# Substitutions in a minibinder against Rhodospirillales DNA polymerase beta

Target, DNA polymerase beta from Rhodospirillales (possibly a single domain): MRQLGDIIEQLRALQPELRRRYPIRSMGVFGSYARGEQRDDSDLDLLVEIGEGMTLPDYVGLQSELSDALGLKVDLADRSTLRRRIGQKILAEVRML

Starting binder, 63 residues: SRREEARRVTRVFGRMLIYYLNDGDDDVDENEDIPSLIKRIRSPHMRSLYQEYKIIISYLLSN

The predicted pose of the binder on its target:
Amino acid sequence: MRQLGDIIEQLRALQPELRRRYPIRSMGVFGSYARGEQRDDSDLDLLVEIGEGMTLPDYVGLQSELSDALGLKVDLADRSTLRRRIGQKILAEVRML
Amino acid sequence: SRREEARRVTRVFGRMLIYYLNDGDDDVDENEDIPSLIKRIRSPHMRSLYQEYKIIISYLLSN
Repeated sequence: MRQLGDIIEQLRALQPELRRRYPIRSMGVFGSYARGEQRDDSDLDLLVEIGEGMTLPDYVGLQSELSDALGLKVDLADRSTLRRRIGQKILAEVRML
Repeated sequence: SRREEARRVTRVFGRMLIYYLNDGDDDVDENEDIPSLIKRIRSPHMRSLYQEYKIIISYLLSN
């Protein structure tokens, strides 16, 4: 079972290269991993802020690349698609990189 | 394959839509199909994403 600290270390190591190719403004971990409630089959929930120029296929590519690099099923949540209530709930638990 | 990529795009868009909708008065069932969920879109941003989604799916499943 992976722990939040290990995942954050891996994500921080990946960030410079990802930011060169994707307009990522910020990234953070939320959900079961942020709460320490993950199981071996838990998805990794990542909150992202994305700048201009990102298409839906680019978003899919980013998610797939992160999944492959981490060996986990990654689900991205785009901050810009979250409305106020769900956004506040996620921000209350998110661990930002 | 194009069909596998279409499934990936649909999963990503569907997840975005579920997060968007889970802030209203109506709870969203993750098992609902995209046509049922799109009726609830009120945001211009989400409508633009839906238009992009439609174009991409049409391309991936053409022929």

The site on the target included a largely hydrophobic helical patch (Leu56, Pro57, Tyr59 and Val60), a strand carrying Asp75 and Asp78, and a stretch from Ser80 to Ile86 that included Arg83 and Arg85. The binder met it with helices 1 and 3 and the loop after helix 1.

All structures and effects on binding described here were a model's predictions, presumably reasonable but never measured. Each variant was made from, and compared with, the current lead, meaning the best design up to that point.

## M16L

Met16, in helix 1 of the binder, lay against target Leu56 and Tyr59 and was changed to leucine. Predicted binding was far weaker, and the starting design remained the current lead. The model could not place the variant reliably, so no new contacts could be read. The shorter, branched side chain may have provided too little contact for the interface as it then stood.

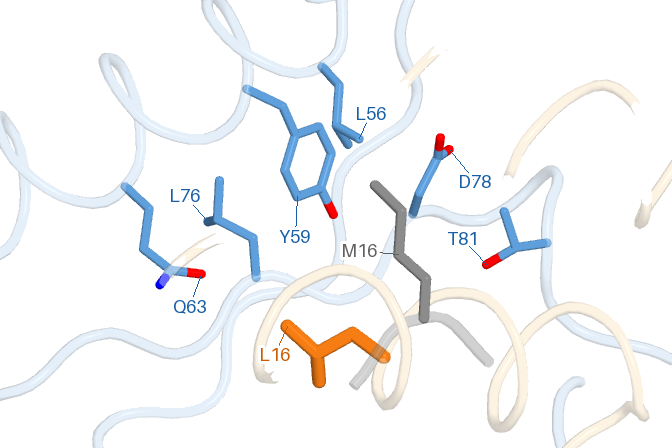
M16L overlaid on the earlier design's pose near target Leu56, Tyr59 and Leu76, with the old side chain in gray, the new one in orange and target residues in blue. These views use one predicted model apiece and draw its polar contacts as dashes; the text follows the consensus of the predictions, so the two can differ.

## R11Y

Tyrosine replaced Arg11 in binder helix 1, which formed a salt bridge with target Asp75 but also pressed against the positively charged Lys73. The variant was expected to be a stronger binder and became the current lead. Tyr11 hydrogen-bonded to Lys73. Exchanging a repulsion between like charges for a hydrogen bond probably outweighed the loss of the salt bridge.

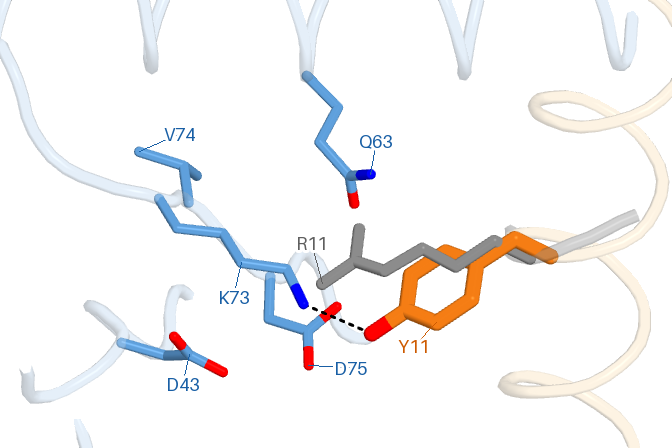
R11Y with target Asp43, Lys73 and Asp75.

## Y11N and D23E

This variant changed binder Tyr11, the partner of target Lys73, to asparagine, and loop residue Asp23 to glutamate. Asp23 had a salt bridge to target Arg83 and hydrogen bonds to the backbone of Arg85 and Ile86. Together the substitutions were predicted to impair binding, and neither was kept.

Asn11 only grazed target Gln63, while Glu23 hydrogen-bonded to the backbone of Arg84 and Arg85 and made no salt bridge. Binder Arg15 gained packing against target Asp75, and binder Val12 lost contact with Tyr59. The missing bonds to Lys73 and Arg83 could each have contributed.

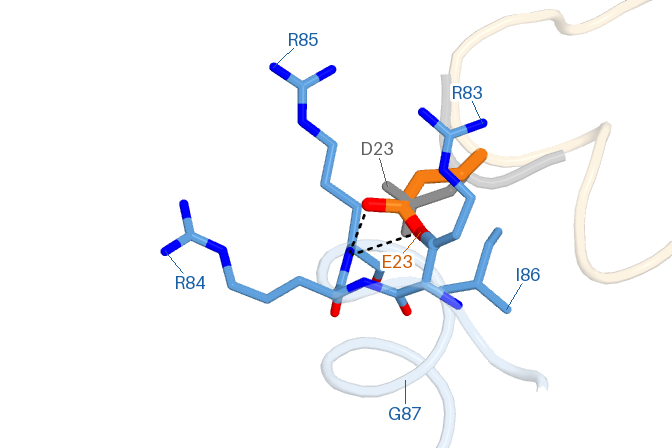
D23E beside the target stretch from Arg83 to Gly87.

## R15I

Binder Arg15, which reached from helix 1 to form a salt bridge with target Asp75, became isoleucine. By the model, this variant was far less likely to bind, and it was dropped. No dependable bound arrangement emerged. Isoleucine cannot pair with a carboxylate, and with Arg11 already gone, Arg15 had probably supplied an important charge anchor on the target strand.

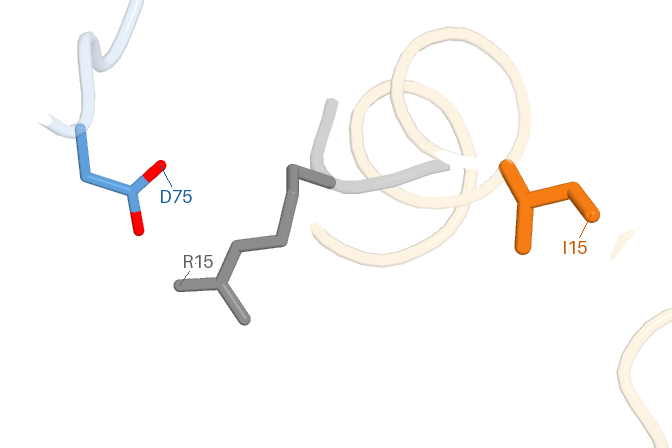
R15I superimposed on the earlier design's pose, with target Asp75.

## M16L on the R11Y background

Leucine again replaced binder Met16, which in the current lead touched target Leu56, Tyr59 and Thr81. Here the substitution was predicted to improve binding, and it was carried forward.

Of those partners, Leu16 kept only Tyr59. Binder Tyr19 gained contact with target Phe30, binder Tyr20 moved from Arg83 to Thr81, and binder Asn22 met Ile86, while Asp23 lost its hydrogen bonds to the target backbone. The two M16L variants differed only at position 11, so the effect of leucine depended on that residue. Tyr11 may have let helix 1 settle in a way that suited the shorter side chain.

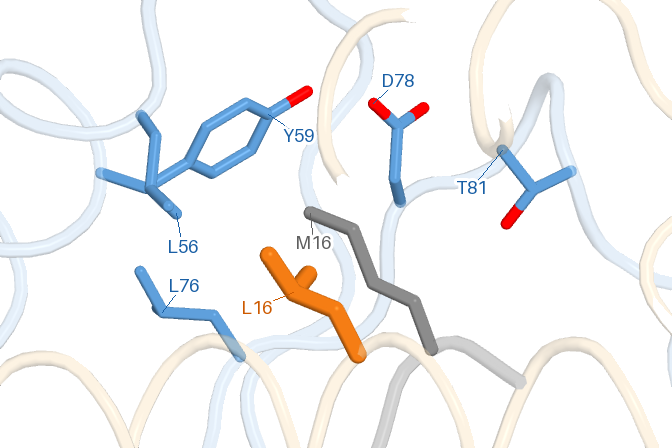
M16L among target Leu56, Tyr59, Leu76 and Thr81.

## E52H and Y53I

In binder helix 3, Glu52 became histidine and Tyr53 became isoleucine. Both original residues rested on target Leu56, and Glu52 also touched Thr55 and hydrogen-bonded to the Leu56 backbone. The pair was predicted to be very harmful and was discarded.

The model found no convincing complex. Histidine may have lacked the geometry for the backbone hydrogen bond, or isoleucine may have fitted poorly against Leu56, but the two effects could not be separated.

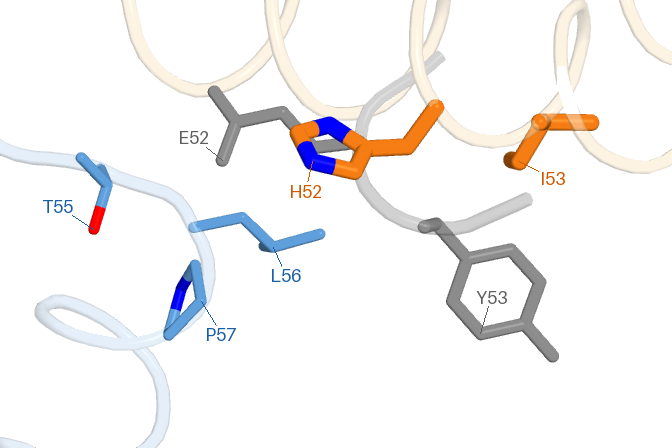
E52H and Y53I with target Thr55, Leu56 and Pro57.

## E5H

Histidine took the place of Glu5, near the start of binder helix 1, which only brushed target Val60. The result was expected to be a much weaker binder, so Glu5 stayed. The variant's position on the target was uncertain, and so faint an original contact did not explain the loss. One possibility was that glutamate steadied this arginine-rich helix through its negative charge.

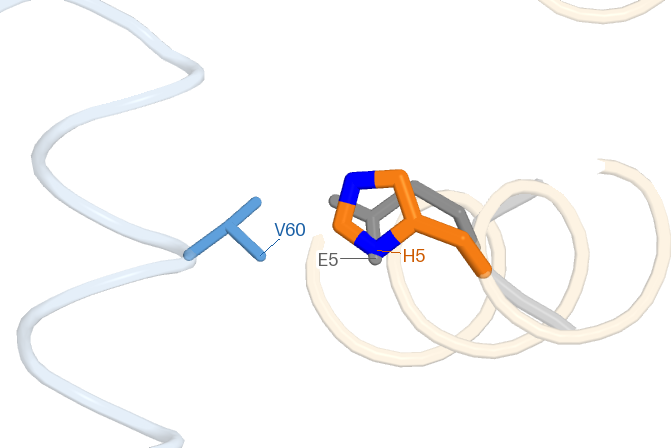
E5H laid over the earlier design's pose, near target Val60.

## L16K and Y20L

Binder Leu16, which sat against target Tyr59, was changed to lysine, and Tyr20, a turn further along and touching target Thr81, to leucine. Predicted binding was much weaker, and the current lead stood. The model gave no trustworthy placement. Burying a lysine charge among nonpolar groups was a plausible cause, although the loss of the Tyr20 ring could also have mattered.

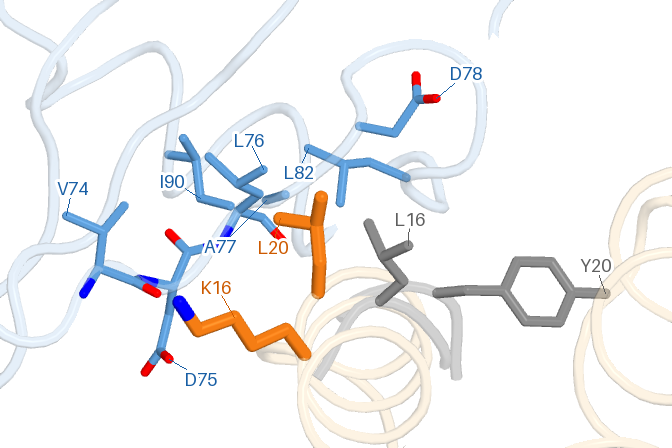
L16K and Y20L overlaid on the earlier design's pose, with target Val74 to Asp78, Leu82 and Ile90.

## H45A

His45, in binder helix 3, hydrogen-bonded to target Tyr59 and Asp78 and leaned on Thr81. It was shortened to alanine. This was predicted to impair binding severely and was not retained. No well-defined complex remained, probably because a methyl group could neither make the hydrogen bonds nor fill the space left by the ring.

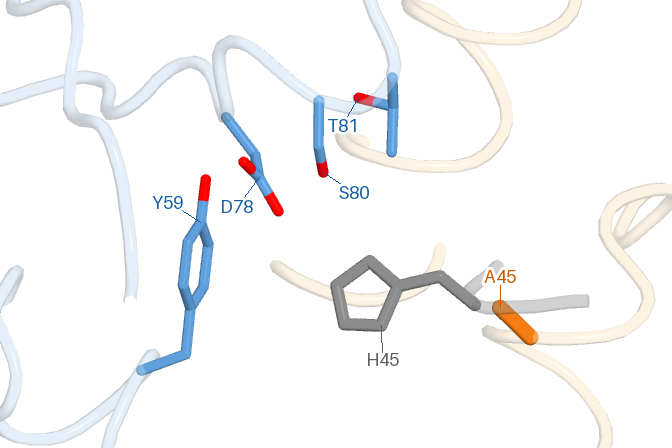
H45A with target Tyr59, Asp78, Ser80 and Thr81.

## E52Q

Glutamine replaced binder Glu52, which contacted target Thr55 and Leu56 and hydrogen-bonded to the Leu56 backbone. The model made this variant more likely to bind, and it became the current lead.

Gln52 made the same contacts, so these did not account for the gain. An amide preserves the reach of glutamate and can still accept a hydrogen bond, and it may have been less costly than a charge to bury beside a hydrophobic patch.

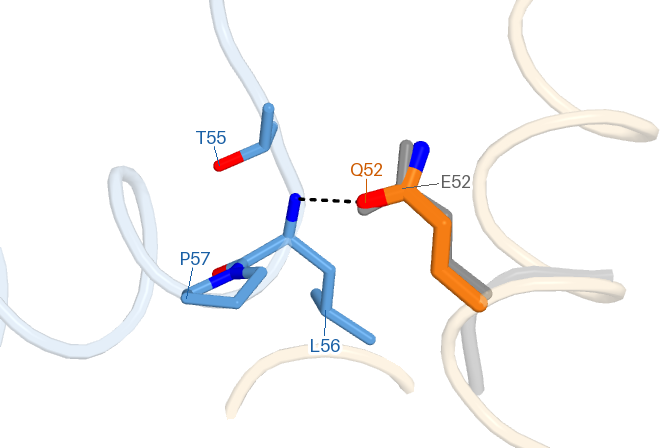
E52Q next to target Thr55, Leu56 and Pro57.

## N22S and I38A

Binder Asn22, a loop residue lying against target Ile86, became serine. Ile38, in helix 2 and without lasting target contact, became alanine. Predicted binding was stronger, and both substitutions passed into the current lead.

Ser22 just skimmed target Arg83 and Ile86, and Ala38 stayed out of the interface. Binder Asp23 regained its salt bridge to Arg83, while the backbone of binder Gly24 lost a hydrogen bond to target Lys89. A smaller residue may have let the loop readjust, but neither substitution was tested alone.

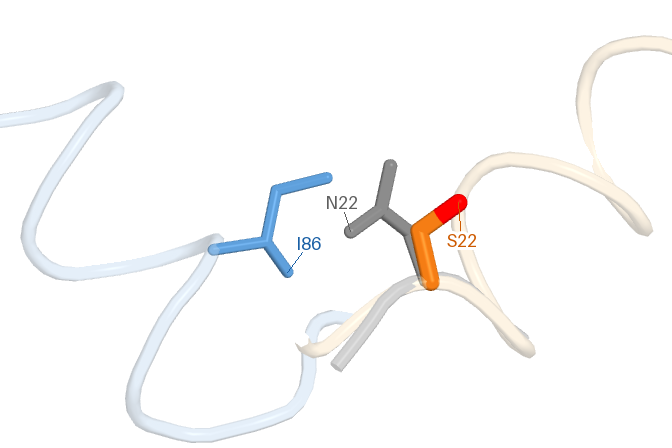
N22S beside target Ile86.

## R8H

Arg8 in binder helix 1, which lay across target Val60, was exchanged for histidine. Predicted binding was about the same, and the current lead kept arginine. His8 hydrogen-bonded to target Gln63 and Ser64 and sat against the latter. These polar contacts may have roughly repaid the packing lost at Val60.

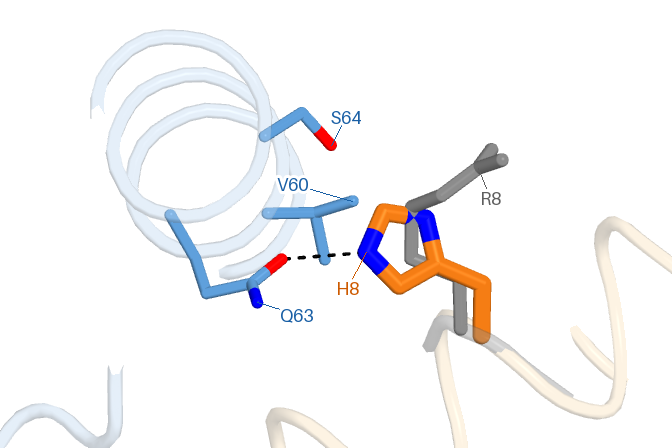
R8H with target Val60, Gln63 and Ser64.

## Y53R

Arginine was substituted for binder Tyr53, a neighbor of target Leu56. The change was predicted to be harmless but brought no advantage and was not adopted. Arg53 still touched Leu56, presumably through the aliphatic part of its side chain, so a ring seemed unnecessary here. Binder His45 lost its hydrogen bond to target Asp78, suggesting that its value did not rest on that bond alone.

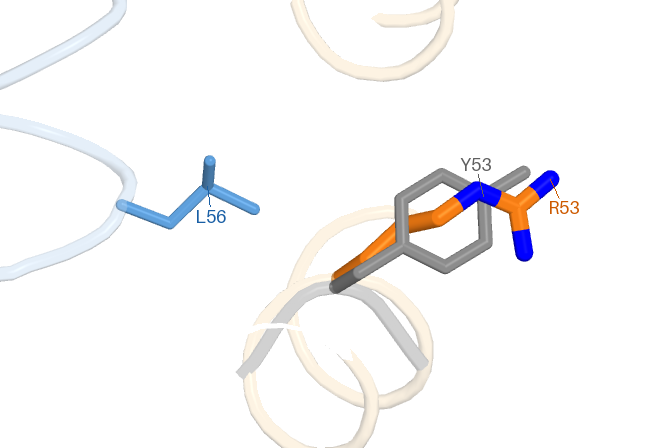
Y53R against target Leu56.

## D23E

Binder Asp23, which touched target Arg83 and formed a salt bridge with it, was lengthened to glutamate with no other change. By the model, the variant was about as likely to bind as the current lead, which was retained.

Glu23 preserved the salt bridge and also reached target Arg85, hydrogen-bonding to its backbone. Either acid appeared to suit this basic stretch. That pointed toward Y11N as the liability in the earlier pair, although the background had since changed.

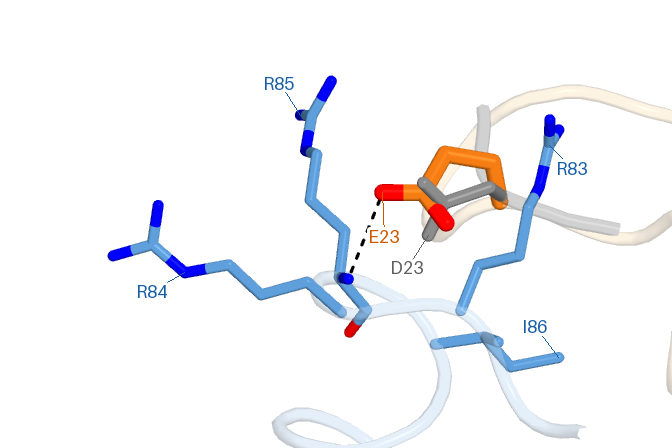
D23E with target Arg83, Arg84, Arg85 and Ile86.

## G24S

Gly24, in the binder loop, had no persistent contact with the target and was changed to serine. This left predicted binding essentially unchanged, and glycine stayed. Ser24 formed a hydrogen bond to target Arg85, but binder Asp23 lost its salt bridge to Arg83 and binder Leu16 drew away from Leu76. The gain and the losses may have canceled.

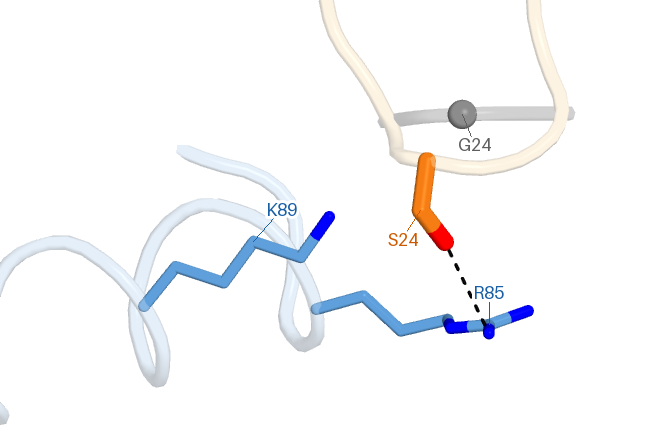
G24S near target Arg85 and Lys89.

## I56V

Valine replaced Ile56 of binder helix 3, which rested on target Leu56 and Pro57. The variant was expected to be a comparable binder and did not displace the current lead. Val56, shorter by one carbon, no longer touched the target consistently. The packing at this end of the helix therefore seemed to contribute little.

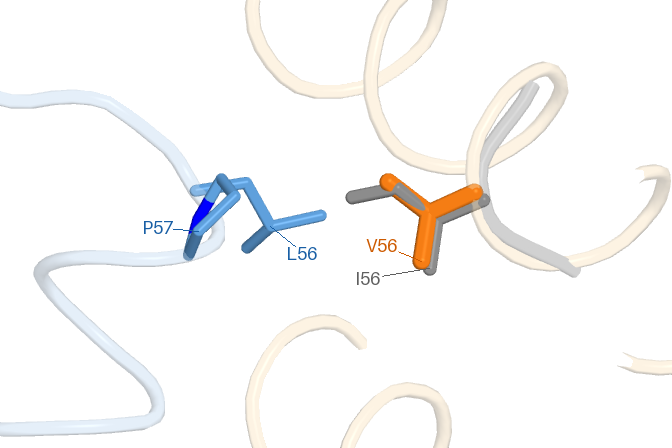
Binder substitution I56V with target Leu56 and Pro57.

## L49I

Binder Leu49, nestled against target Leu56 and Tyr59, was switched to its isomer isoleucine. The substitution was predicted to be neutral and was not carried forward. Ile49 held both contacts and added target Thr55. The patch apparently accepted either branching pattern in a hydrophobic side chain of this size.

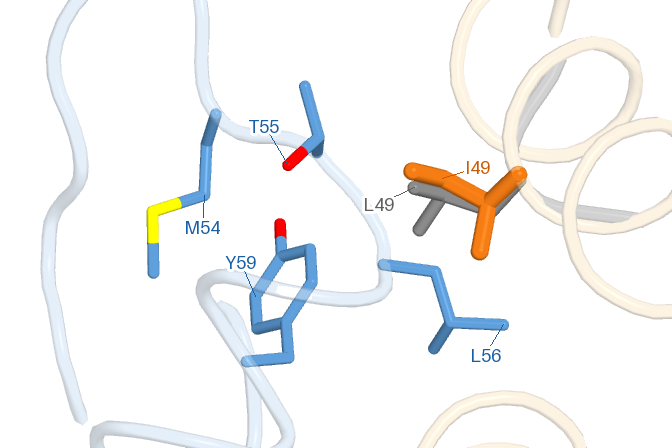
L49I among target Met54, Thr55, Leu56 and Tyr59.

## L16D

Aspartate replaced binder Leu16, which was in contact with target Tyr59 and Leu76. By the model, the variant was much less likely to bind, and leucine was kept.

Asp16 made only glancing contact with target Tyr59, Leu76, Ala77, Asp78 and Thr81. Binder Arg8, Val12 and Phe13 lost their packing against target Val60, Gln63 and Leu56, respectively. New contacts from binder Tyr11, Tyr19 and Tyr20 to target Lys73, Leu82 and Arg83 did not compensate. A short, charged side chain in a largely nonpolar spot near Asp78 probably unsettled helix 1.

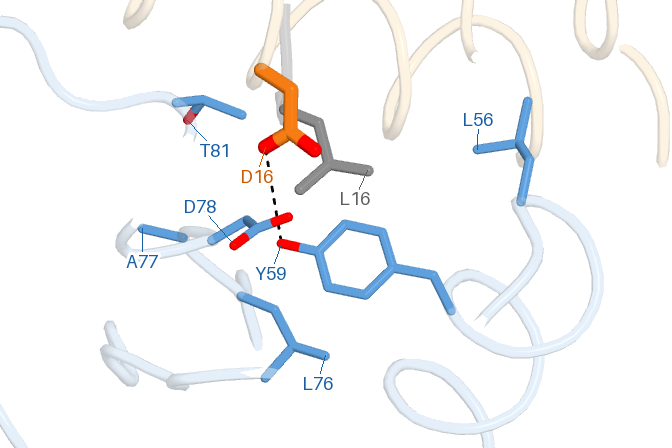
L16D surrounded by target Leu56, Tyr59, Leu76, Ala77, Asp78 and Thr81.

## Final design: R11Y, M16L, N22S, I38A and E52Q

The top-ranked design in the series had this sequence: SRREEARRVTYVFGRLLIYYLSDGDDDVDENEDIPSLAKRIRSPHMRSLYQQYKIIISYLLSN

It was expected to be a far stronger binder than the start, and its interface was modelled with confidence. Helix 1 spanned the target's hydrophobic patch and strand, with binder Tyr11 now hydrogen-bonded to target Asp43 and Asp75 while lying against Lys73. Helix 3 covered target Leu56, and binder Asp23 and Asp25 formed salt bridges with target Arg83 and Arg85.

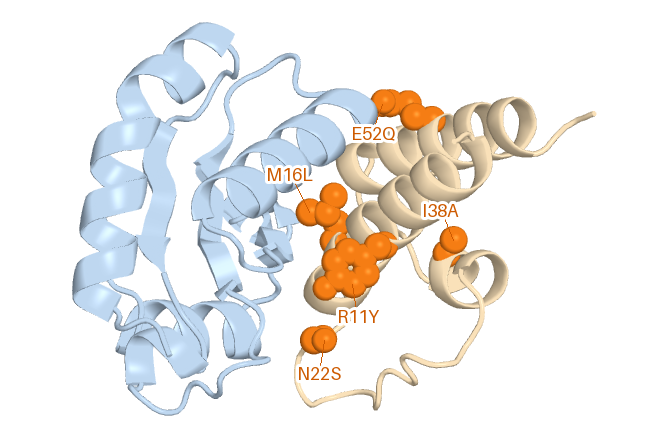
The whole final complex, with the target in pale blue, the binder in pale orange and side chains that differ from the start as orange spheres.

## What the predictions favored against this target

Along the target strand, the predictions favored arginine at binder position 15 to pair with Asp75, and tyrosine at position 11, which offered hydrogen bonding without a positive charge beside Lys73. Facing target Tyr59, position 16 called for a hydrophobic side chain, with leucine preferred to methionine only once Tyr11 was present. Binder Val12, Phe13 and Tyr19 added packing nearby but were never varied.

In helix 3, the model favored histidine at position 45, within reach of target Tyr59 and Asp78, and a neutral glutamine at position 52 to bond with the Leu56 backbone. It also preferred glutamate to histidine at position 5, and Ser22 and Ala38 as a pair, for less evident reasons. Position 23 accepted either acid opposite target Arg83, position 49 accepted leucine or isoleucine, and positions 8, 24, 53 and 56 tolerated the single substitutions tried.

The predictions argued most strongly against removing the Arg15 salt bridge, truncating His45 or placing a charge at position 16, where aspartate was tested alone and lysine only alongside Y20L. E5H and the combination of E52H with Y53I were also predicted to be very harmful.